The starting design is a nanobody (VHH) of 116 residues, set against an acyl-CoA thioesterase from Gammaproteobacteria. Every structure here is computed, and every change in binding is a model's estimate rather than a measurement.

Target: MSIDTRRLLSRCTISVRWRDLDTYNHVNNSVFLSYLEEARLIWLRSLQGEWKSKTSAPVIASSQLDFRKQLEWPGEVAVETWVERIGNRSLTLGSRIESNGGETVYCDARVVLVWINPSSATSIPLPAVIREACA

Starting nanobody: QVQLVESGGGLVQPGGRLRLSCAASGFTFTFYAFQWYRQSPGTERELVAAIGYAPSRTDYGDSVKGRFTISRDNAKTTVYLEMNSLKPEDTATYYCSAINGRRKYWGRGTQVTVSS

The predicted pose of the binder on its target:
Amino acid sequence: MSIDTRRLLSRCTISVRWRDLDTYNHVNNSVFLSYLEEARLIWLRSLQGEWKSKTSAPVIASSQLDFRKQLEWPGEVAVETWVERIGNRSLTLGSRIESNGGETVYCDARVVLVWINPSSATSIPLPAVIREACA
Amino acid sequence: QVQLVESGGGLVQPGGRLRLSCAASGFTFTFYAFQWYRQSPGTERELVAAIGYAPSRTDYGDSVKGRFTISRDNAKTTVYLEMNSLKPEDTATYYCSAINGRRKYWGRGTQVTVSS
């Protein structure tokens, strides 16, 4: 018996917008990055503690997306975000964009975040609030 | 305070049916997967059914496949186990569990007794 119980950080709903579409009534592939970003920010904003400051901010180091099915308007999707890897200065998040009940998977993703000092552009250790939330 | 409260157990004849409920509070319901376990005296707990973060992701133990259905209602923060075609060997205390990674919570259980 196997059901995925990996450390889920958030599961949120995002509405497909008319402006998201190409000329064939399909969400442009690039818009999936925006859905992932929104879901990530909803999670980060929910944390009790400072995940960003003048001396500490996350940046995306890489994004990898696999497009599974076409997504049309009107509609809603659920975005699941879970922890794949916790590094010293980096965090790898897995994500899935799917129908609200999980019946259809539209996109699988992996995003690597690195925390930096914005002034020096050098990487820093993960903030405690991030490491605690992901443990 | 995290709580999982099972209800709906009772005495039923072979071939009967019951619906168990697991009311959850004290945590964000949609961030948890859920499982039903059962245990008879002198045995280890047996995983009976599981439901993922998404409602459509379900799985079952071989002994209950086709007879039991797990579901979740996110609006009511409740997990259900519909039990059909009950057999004497289904007699056990049934426990609800909530899981997110290493975080796991248990309910107190509800007794199901199947006898003629």

Numbering runs sequentially along each chain, not by an antibody scheme. The nanobody lies along the target's N-terminal stretch: framework L47 meets target M1, CDR1's F31 rests against target L8 and S10, and CDR3 follows target T5 to L8. CDR2 also reaches a second patch, where S56 hydrogen-bonds to the target's G101–G102 loop and R57 forms salt bridges with target E80 and E98. Each mutant is made from, and compared with, the incumbent, the best design so far. All replacements are in the binder.

What is the predicted binding consequence of S56A/I99T/R102P?

Prediction: Greatly reduced binding. Alanine at CDR2 position 56 loses serine's hold on target G101–E103. In CDR3, T99 gives up contact with target T5, and P102 only grazes target R7. The missing hydrogen bonds are a plausible cause, though the replacements are not separated.

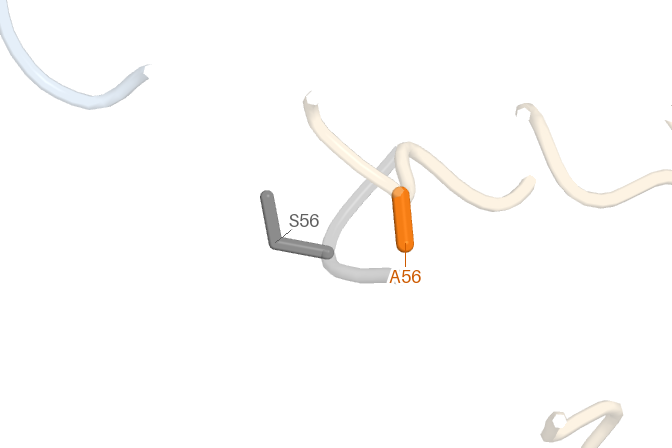
S56A, with the old binder laid onto the new pose and no target residue near enough to draw; close-ups show old side chains gray, new ones orange and target residues blue. Dashes in these pictures mark polar contacts in a single prediction; the description keeps to bonds found in a majority of the models.

Is complex formation favoured or disfavoured by A33G/Y53F/S56D?

Prediction: Strongly disfavoured. The model cannot place this mutant reliably. CDR1's A33 only brushed target T5, but Y53 and S56 both hydrogen-bonded to target backbone. Phenylalanine lacks tyrosine's hydroxyl, and aspartate would bring negative charge near target E103; either could hurt.

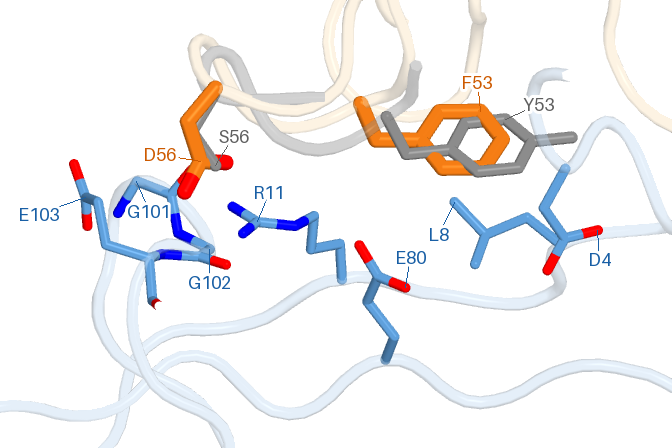
Y53F and S56D laid onto the earlier pose, near target D4, L8 and G101–E103.

True or false: S56A/R102P changes predicted binding very little.

Prediction: False; binding deteriorates sharply, and no dependable pose emerges. Binder R102 had no lasting target contact, so suspicion falls on the loss of S56's hydroxyl, although proline could also reshape CDR3.

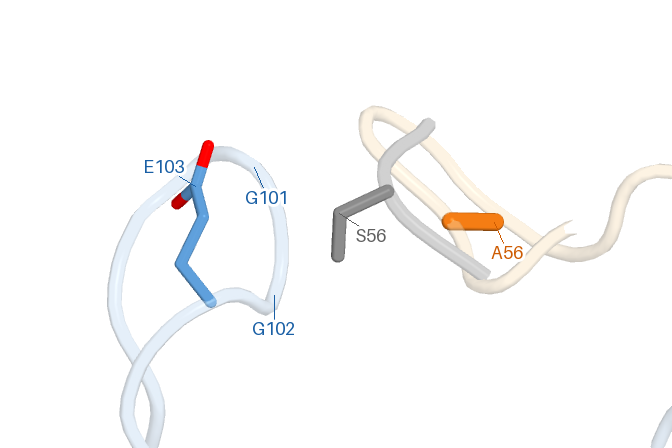
S56A laid onto the earlier pose, beside target G101, G102 and E103.

Summarise the expected effect of A54G on binding.

Prediction: Much weaker binding. This CDR2 position lightly touches target R11, E80, E98 and G101 with either residue. Neighbouring S56 trades a hydrogen bond to target G102 for one to E103. That hardly explains so large a loss; glycine may make the loop too flexible.

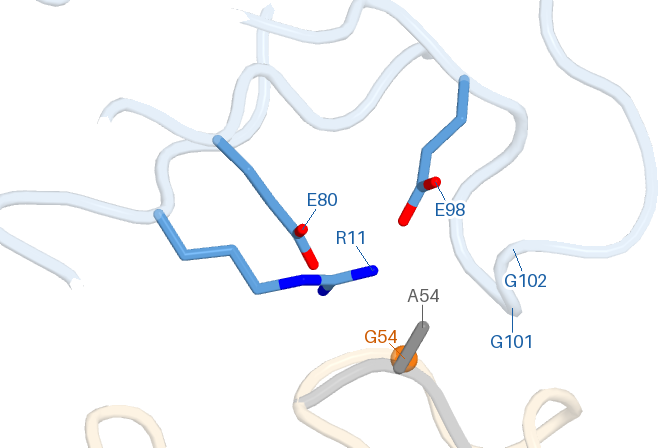
A54G beside target R11, E80, E98, G101 and G102.

Does G52R/Y53I/A54S favour or disfavour the complex?

Prediction: It strongly disfavours it, leaving the pose uncertain. This run of CDR2 replacements puts a long arginine where glycine skimmed target I3 and removes the tyrosine that bonded to the backbone of target T5 and R6. Their effects cannot be separated from serine's at 54.

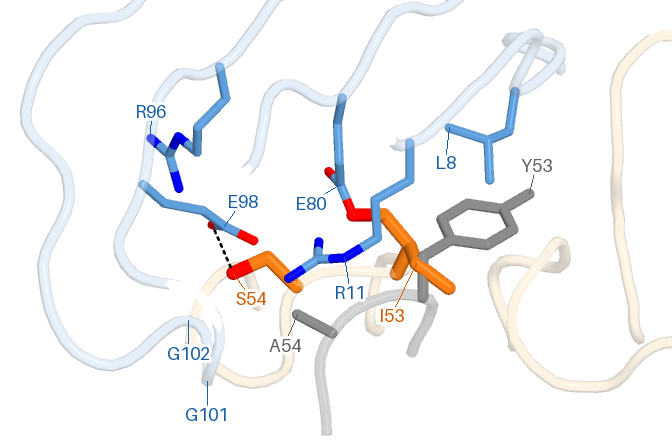
Y53I and A54S near target L8, R11, E80 and E98.

True or false: I51Y/A54Y/S56T leaves modelled binding about the same.

Prediction: False; binding falls steeply, with no trustworthy placement. Large rings replace CDR2 residues that only brushed the target, at I3 for position 51 and around R11 and E98 for 54. Crowding is plausible, and threonine's extra methyl may disturb the hydrogen bonds at 56.

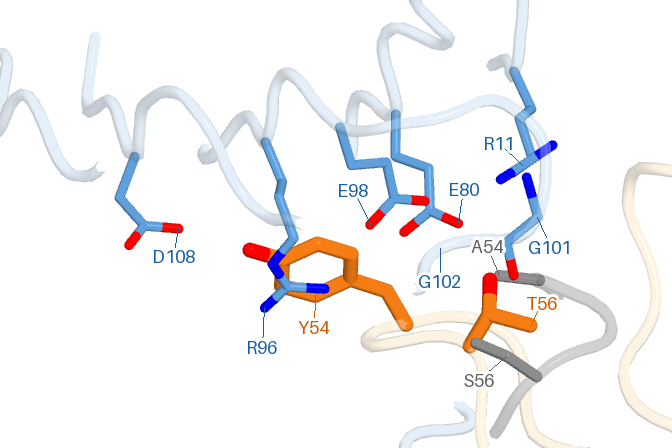
A54Y and S56T laid onto the earlier pose, near target R11, E80, E98, G101 and G102.

How is binding expected to respond to F31W/R57Y?

Prediction: It is greatly reduced. W31 shifts from target L8 toward L9 and R11, keeping S10. Y57 hydrogen-bonds to target E98 and G102 but cannot make arginine's salt bridges, and S56 loses its bond to G102. The new contacts apparently fail to repay these losses.

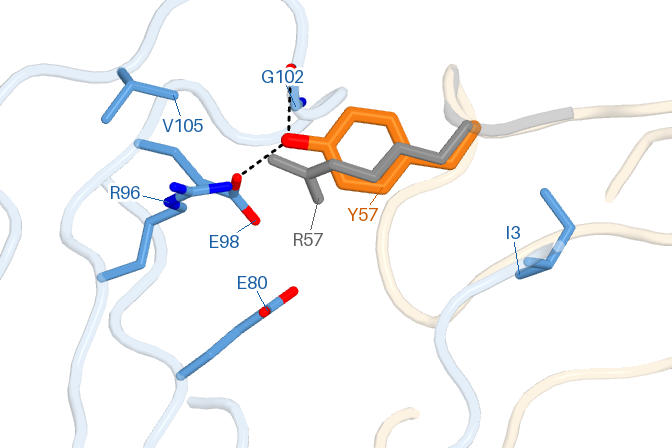
R57Y among target E80, R96, E98 and G102.

Is association favoured or disfavoured by P55T/N100A?

Prediction: Heavily disfavoured, and the model settles on no clear arrangement. Binder P55 rested against target G101 and probably stiffened CDR2. Binder N100, in CDR3, hydrogen-bonded to target R7 and the L8 backbone, and alanine has no polar side chain to offer. Both patches may suffer.

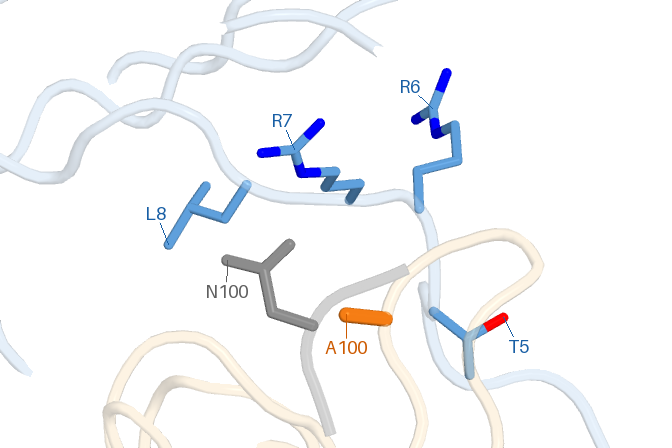
N100A beside target T5, R6, R7 and L8.

True or false: F31I/A54S makes little difference to predicted binding.

Prediction: False; binding improves, and this mutant becomes the incumbent. I31 keeps the contacts with target L8 and S10. S54 turns light touches into hydrogen bonds with target R11, E80 and E98. A small hydroxyl seems suited to this charged patch, though either replacement could supply the gain.

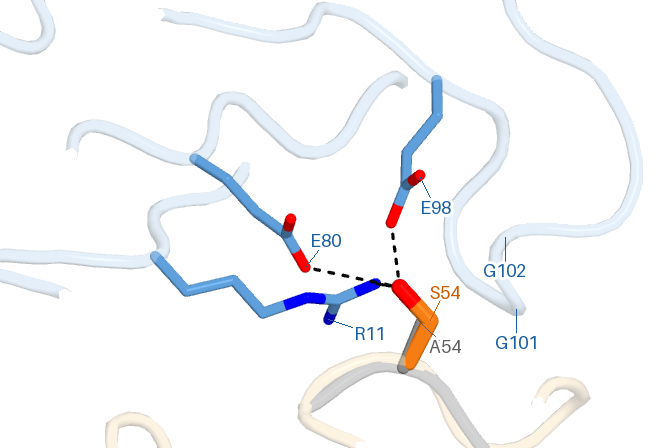
A54S with target R11, E80, E98, G101 and G102.

Summarise the computed binding consequence of N100R.

Prediction: Reduced binding. The new CDR3 arginine still bonds to the backbone of target L8, but asparagine's hydrogen bond to target R7 gives way to neighbouring positive charges. Repulsion is a likely cost, even though binder R103 no longer sits near R7.

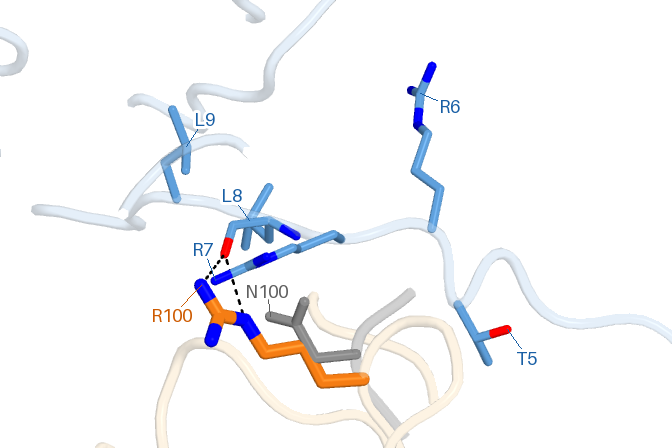
N100R alongside target T5 to L9, including R7.

Is complex formation favoured or disfavoured by I31L?

Prediction: Favoured, so L31 is retained. Leucine meets the same target residues, L8 and S10, while binder S56 gains a hydrogen bond to the backbone of target E103. Leucine branches farther from the backbone than isoleucine and may fit this surface more comfortably.

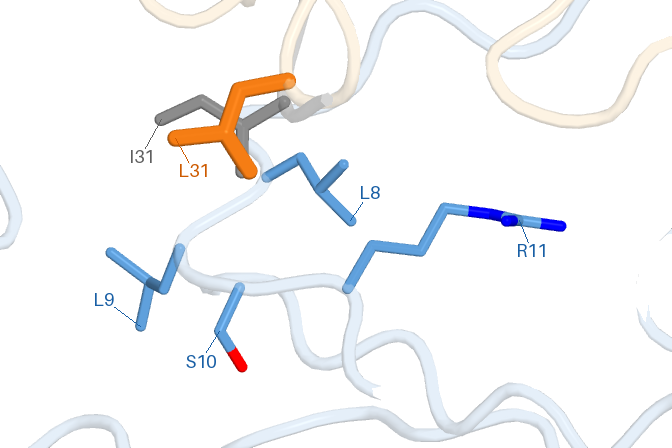
I31L against target L8, L9, S10 and R11.

True or false: S56V/I99V has little effect on expected binding.

Prediction: False; binding deteriorates. V99 preserves the contact with target T5. V56 lies against target G102 and E103 but makes none of serine's hydrogen bonds, which makes it the likelier cause.

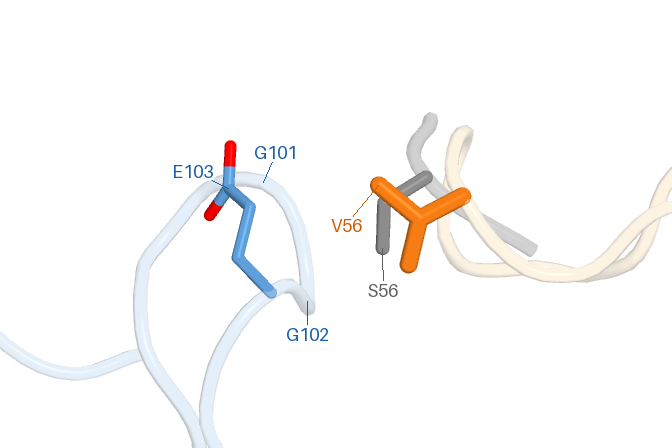
S56V next to target G101, G102 and E103.

What does S56G do to predicted binding?

Prediction: It weakens it. Glycine keeps the backbone-to-backbone hydrogen bond with target G101 but loses serine's other bonds to the loop and its contact with E103. This lone replacement supports the inference that the serine side chain itself matters.

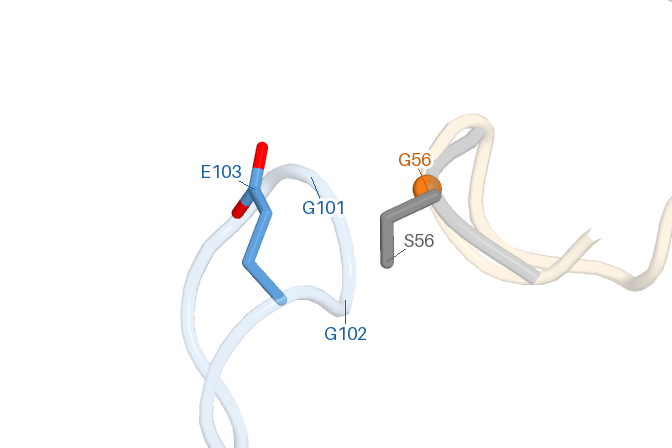
S56G facing target G101, G102 and E103.

Does I51L/I99T/R102P favour or disfavour the complex?

Prediction: It favours it, giving a new incumbent. The replaced residues touch little: L51 leaves target I3, T99 exchanges target T5 for glancing contact with I3 and D4, and P102 skims target R7. Around them, binder Q35 and L47 take over from A50 against target I3, and Y53 moves from target T5 to D4. The gain may come from this reseating. I99T/R102P fared badly alongside S56A, which again implicates that alanine, although the backgrounds differ.

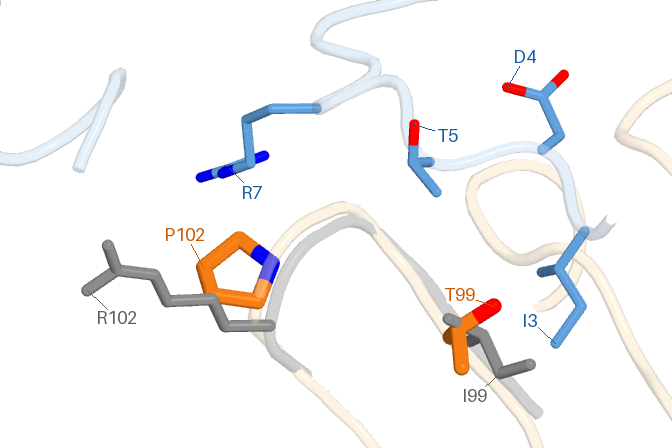
I99T and R102P near target I3, D4, T5 and R7.

True or false: L31V/P55Q/G101L barely alters modelled binding.

Prediction: False; binding worsens greatly. V31 still reaches target L8 and S10, but Q55 loosens the contact with target G101. In CDR3, L101 touches target T5 and loses glycine's backbone hydrogen bond to target R6. Binder S56 and R57 also shed bonds to the target loop, so the damage may be shared.

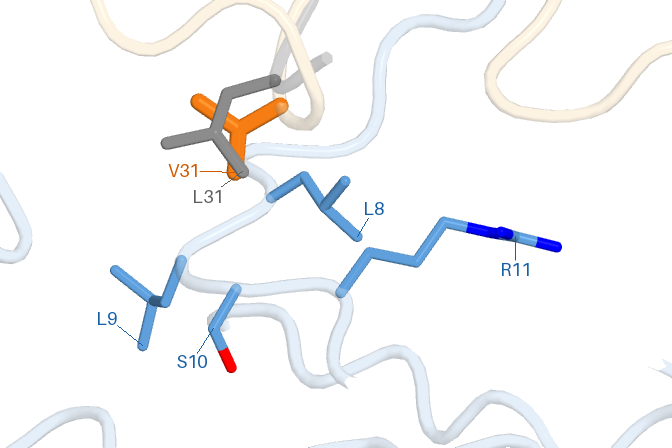
L31V beside target L8, L9, S10 and R11.

Summarise the expected binding consequence of S54L.

Prediction: Reduced binding. In this incumbent, S54 only lightly touches target R11, E98, G101 and G102. Leucine leans on R11, but binder P55 and S56 lose their hold on target G101, and R57 nears the like-charged target R6. The added bulk appears to displace CDR2.

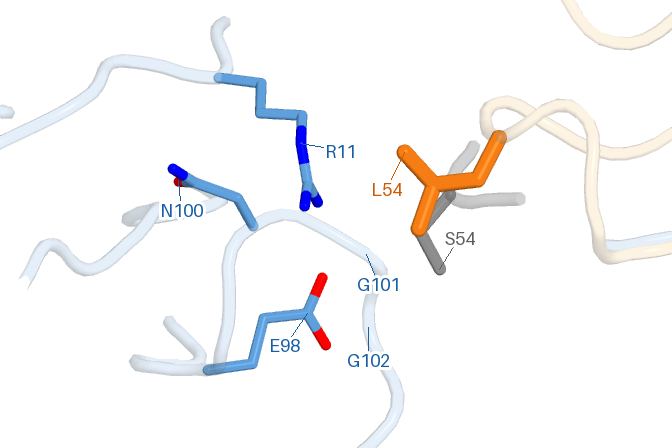
S54L among target R11, E98 and N100–G102.

Is association favoured or disfavoured by L31K/A50H/D59S?

Prediction: Strongly disfavoured, with no credible pose. Lysine brings charge to the contact with target L8, histidine adds bulk near target S2 and I3, and serine replaces the CDR2 aspartate that met target M1 and bonded to the S2 backbone. Any of these could be responsible.

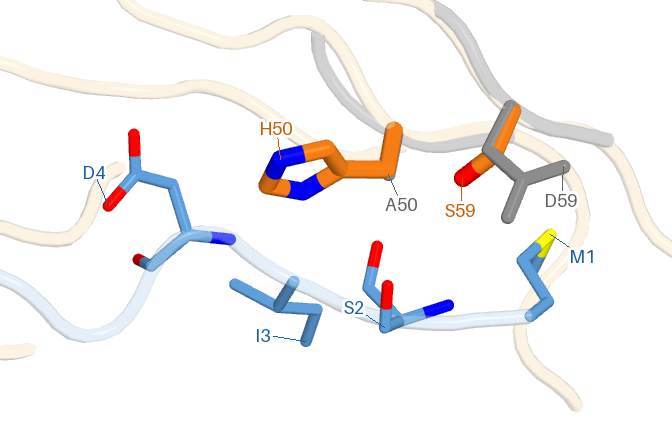
A50H and D59S laid onto the earlier pose, by target M1 to D4.

True or false: S54R changes predicted binding very little.

Prediction: False; binding deteriorates markedly. Arginine gains salt bridges with target E80 and E98 but also approaches target R6 and R96, while binder S56 loses hydrogen bonds along target G101–E103. As with leucine, a large side chain seems to unseat its neighbour, here with repulsion added.

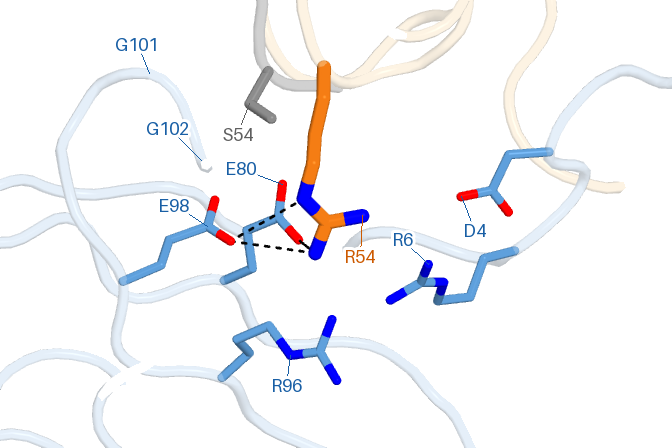
S54R among target R6, E80, R96, E98, G101 and G102.

The best design overall is the last incumbent, F31L/I51L/A54S/I99T/R102P relative to the start. It is predicted to bind far better than the starting nanobody, and its modelled interface is confident.

Final nanobody: QVQLVESGGGLVQPGGRLRLSCAASGFTFTLYAFQWYRQSPGTERELVAALGYSPSRTDYGDSVKGRFTISRDNAKTTVYLEMNSLKPEDTATYYCSATNGPRKYWGRGTQVTVSS

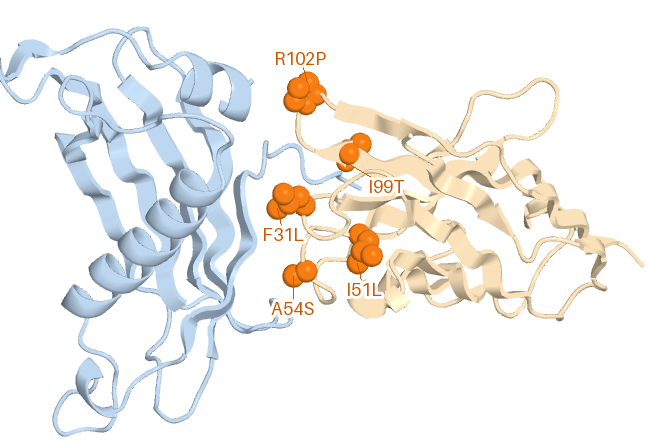
The whole final complex, with the target pale blue, the binder pale orange and side chains that differ from the start as orange spheres.

For this target, the predictions favour holding the N-terminal stretch and the G101–E103 loop together. Along the first, they favour leucine at binder position 31 against target L8 and S10, with Q35, L47 and D59 around target M1 to I3. Binder Y53, N100 and G101 supply hydrogen bonds to the target backbone at R6 and L8, and position 100 does better with neutral asparagine than with arginine.

At the loop, the favoured binder arrangement is a small residue at 54, serine in the best design, followed by proline at 55, a hydrogen-bonding serine at 56 and arginine at 57 to pair with target E98. The evidence is most direct for 54 and 56, since 55 and 57 change only in combination. The predictions argue against glycine or bulk at 54, removing the hydroxyl at 56, and adding positive charge near target R6, R7 or R96. Even new salt bridges appear a poor trade when they cost the hydrogen bonds to the target's loop.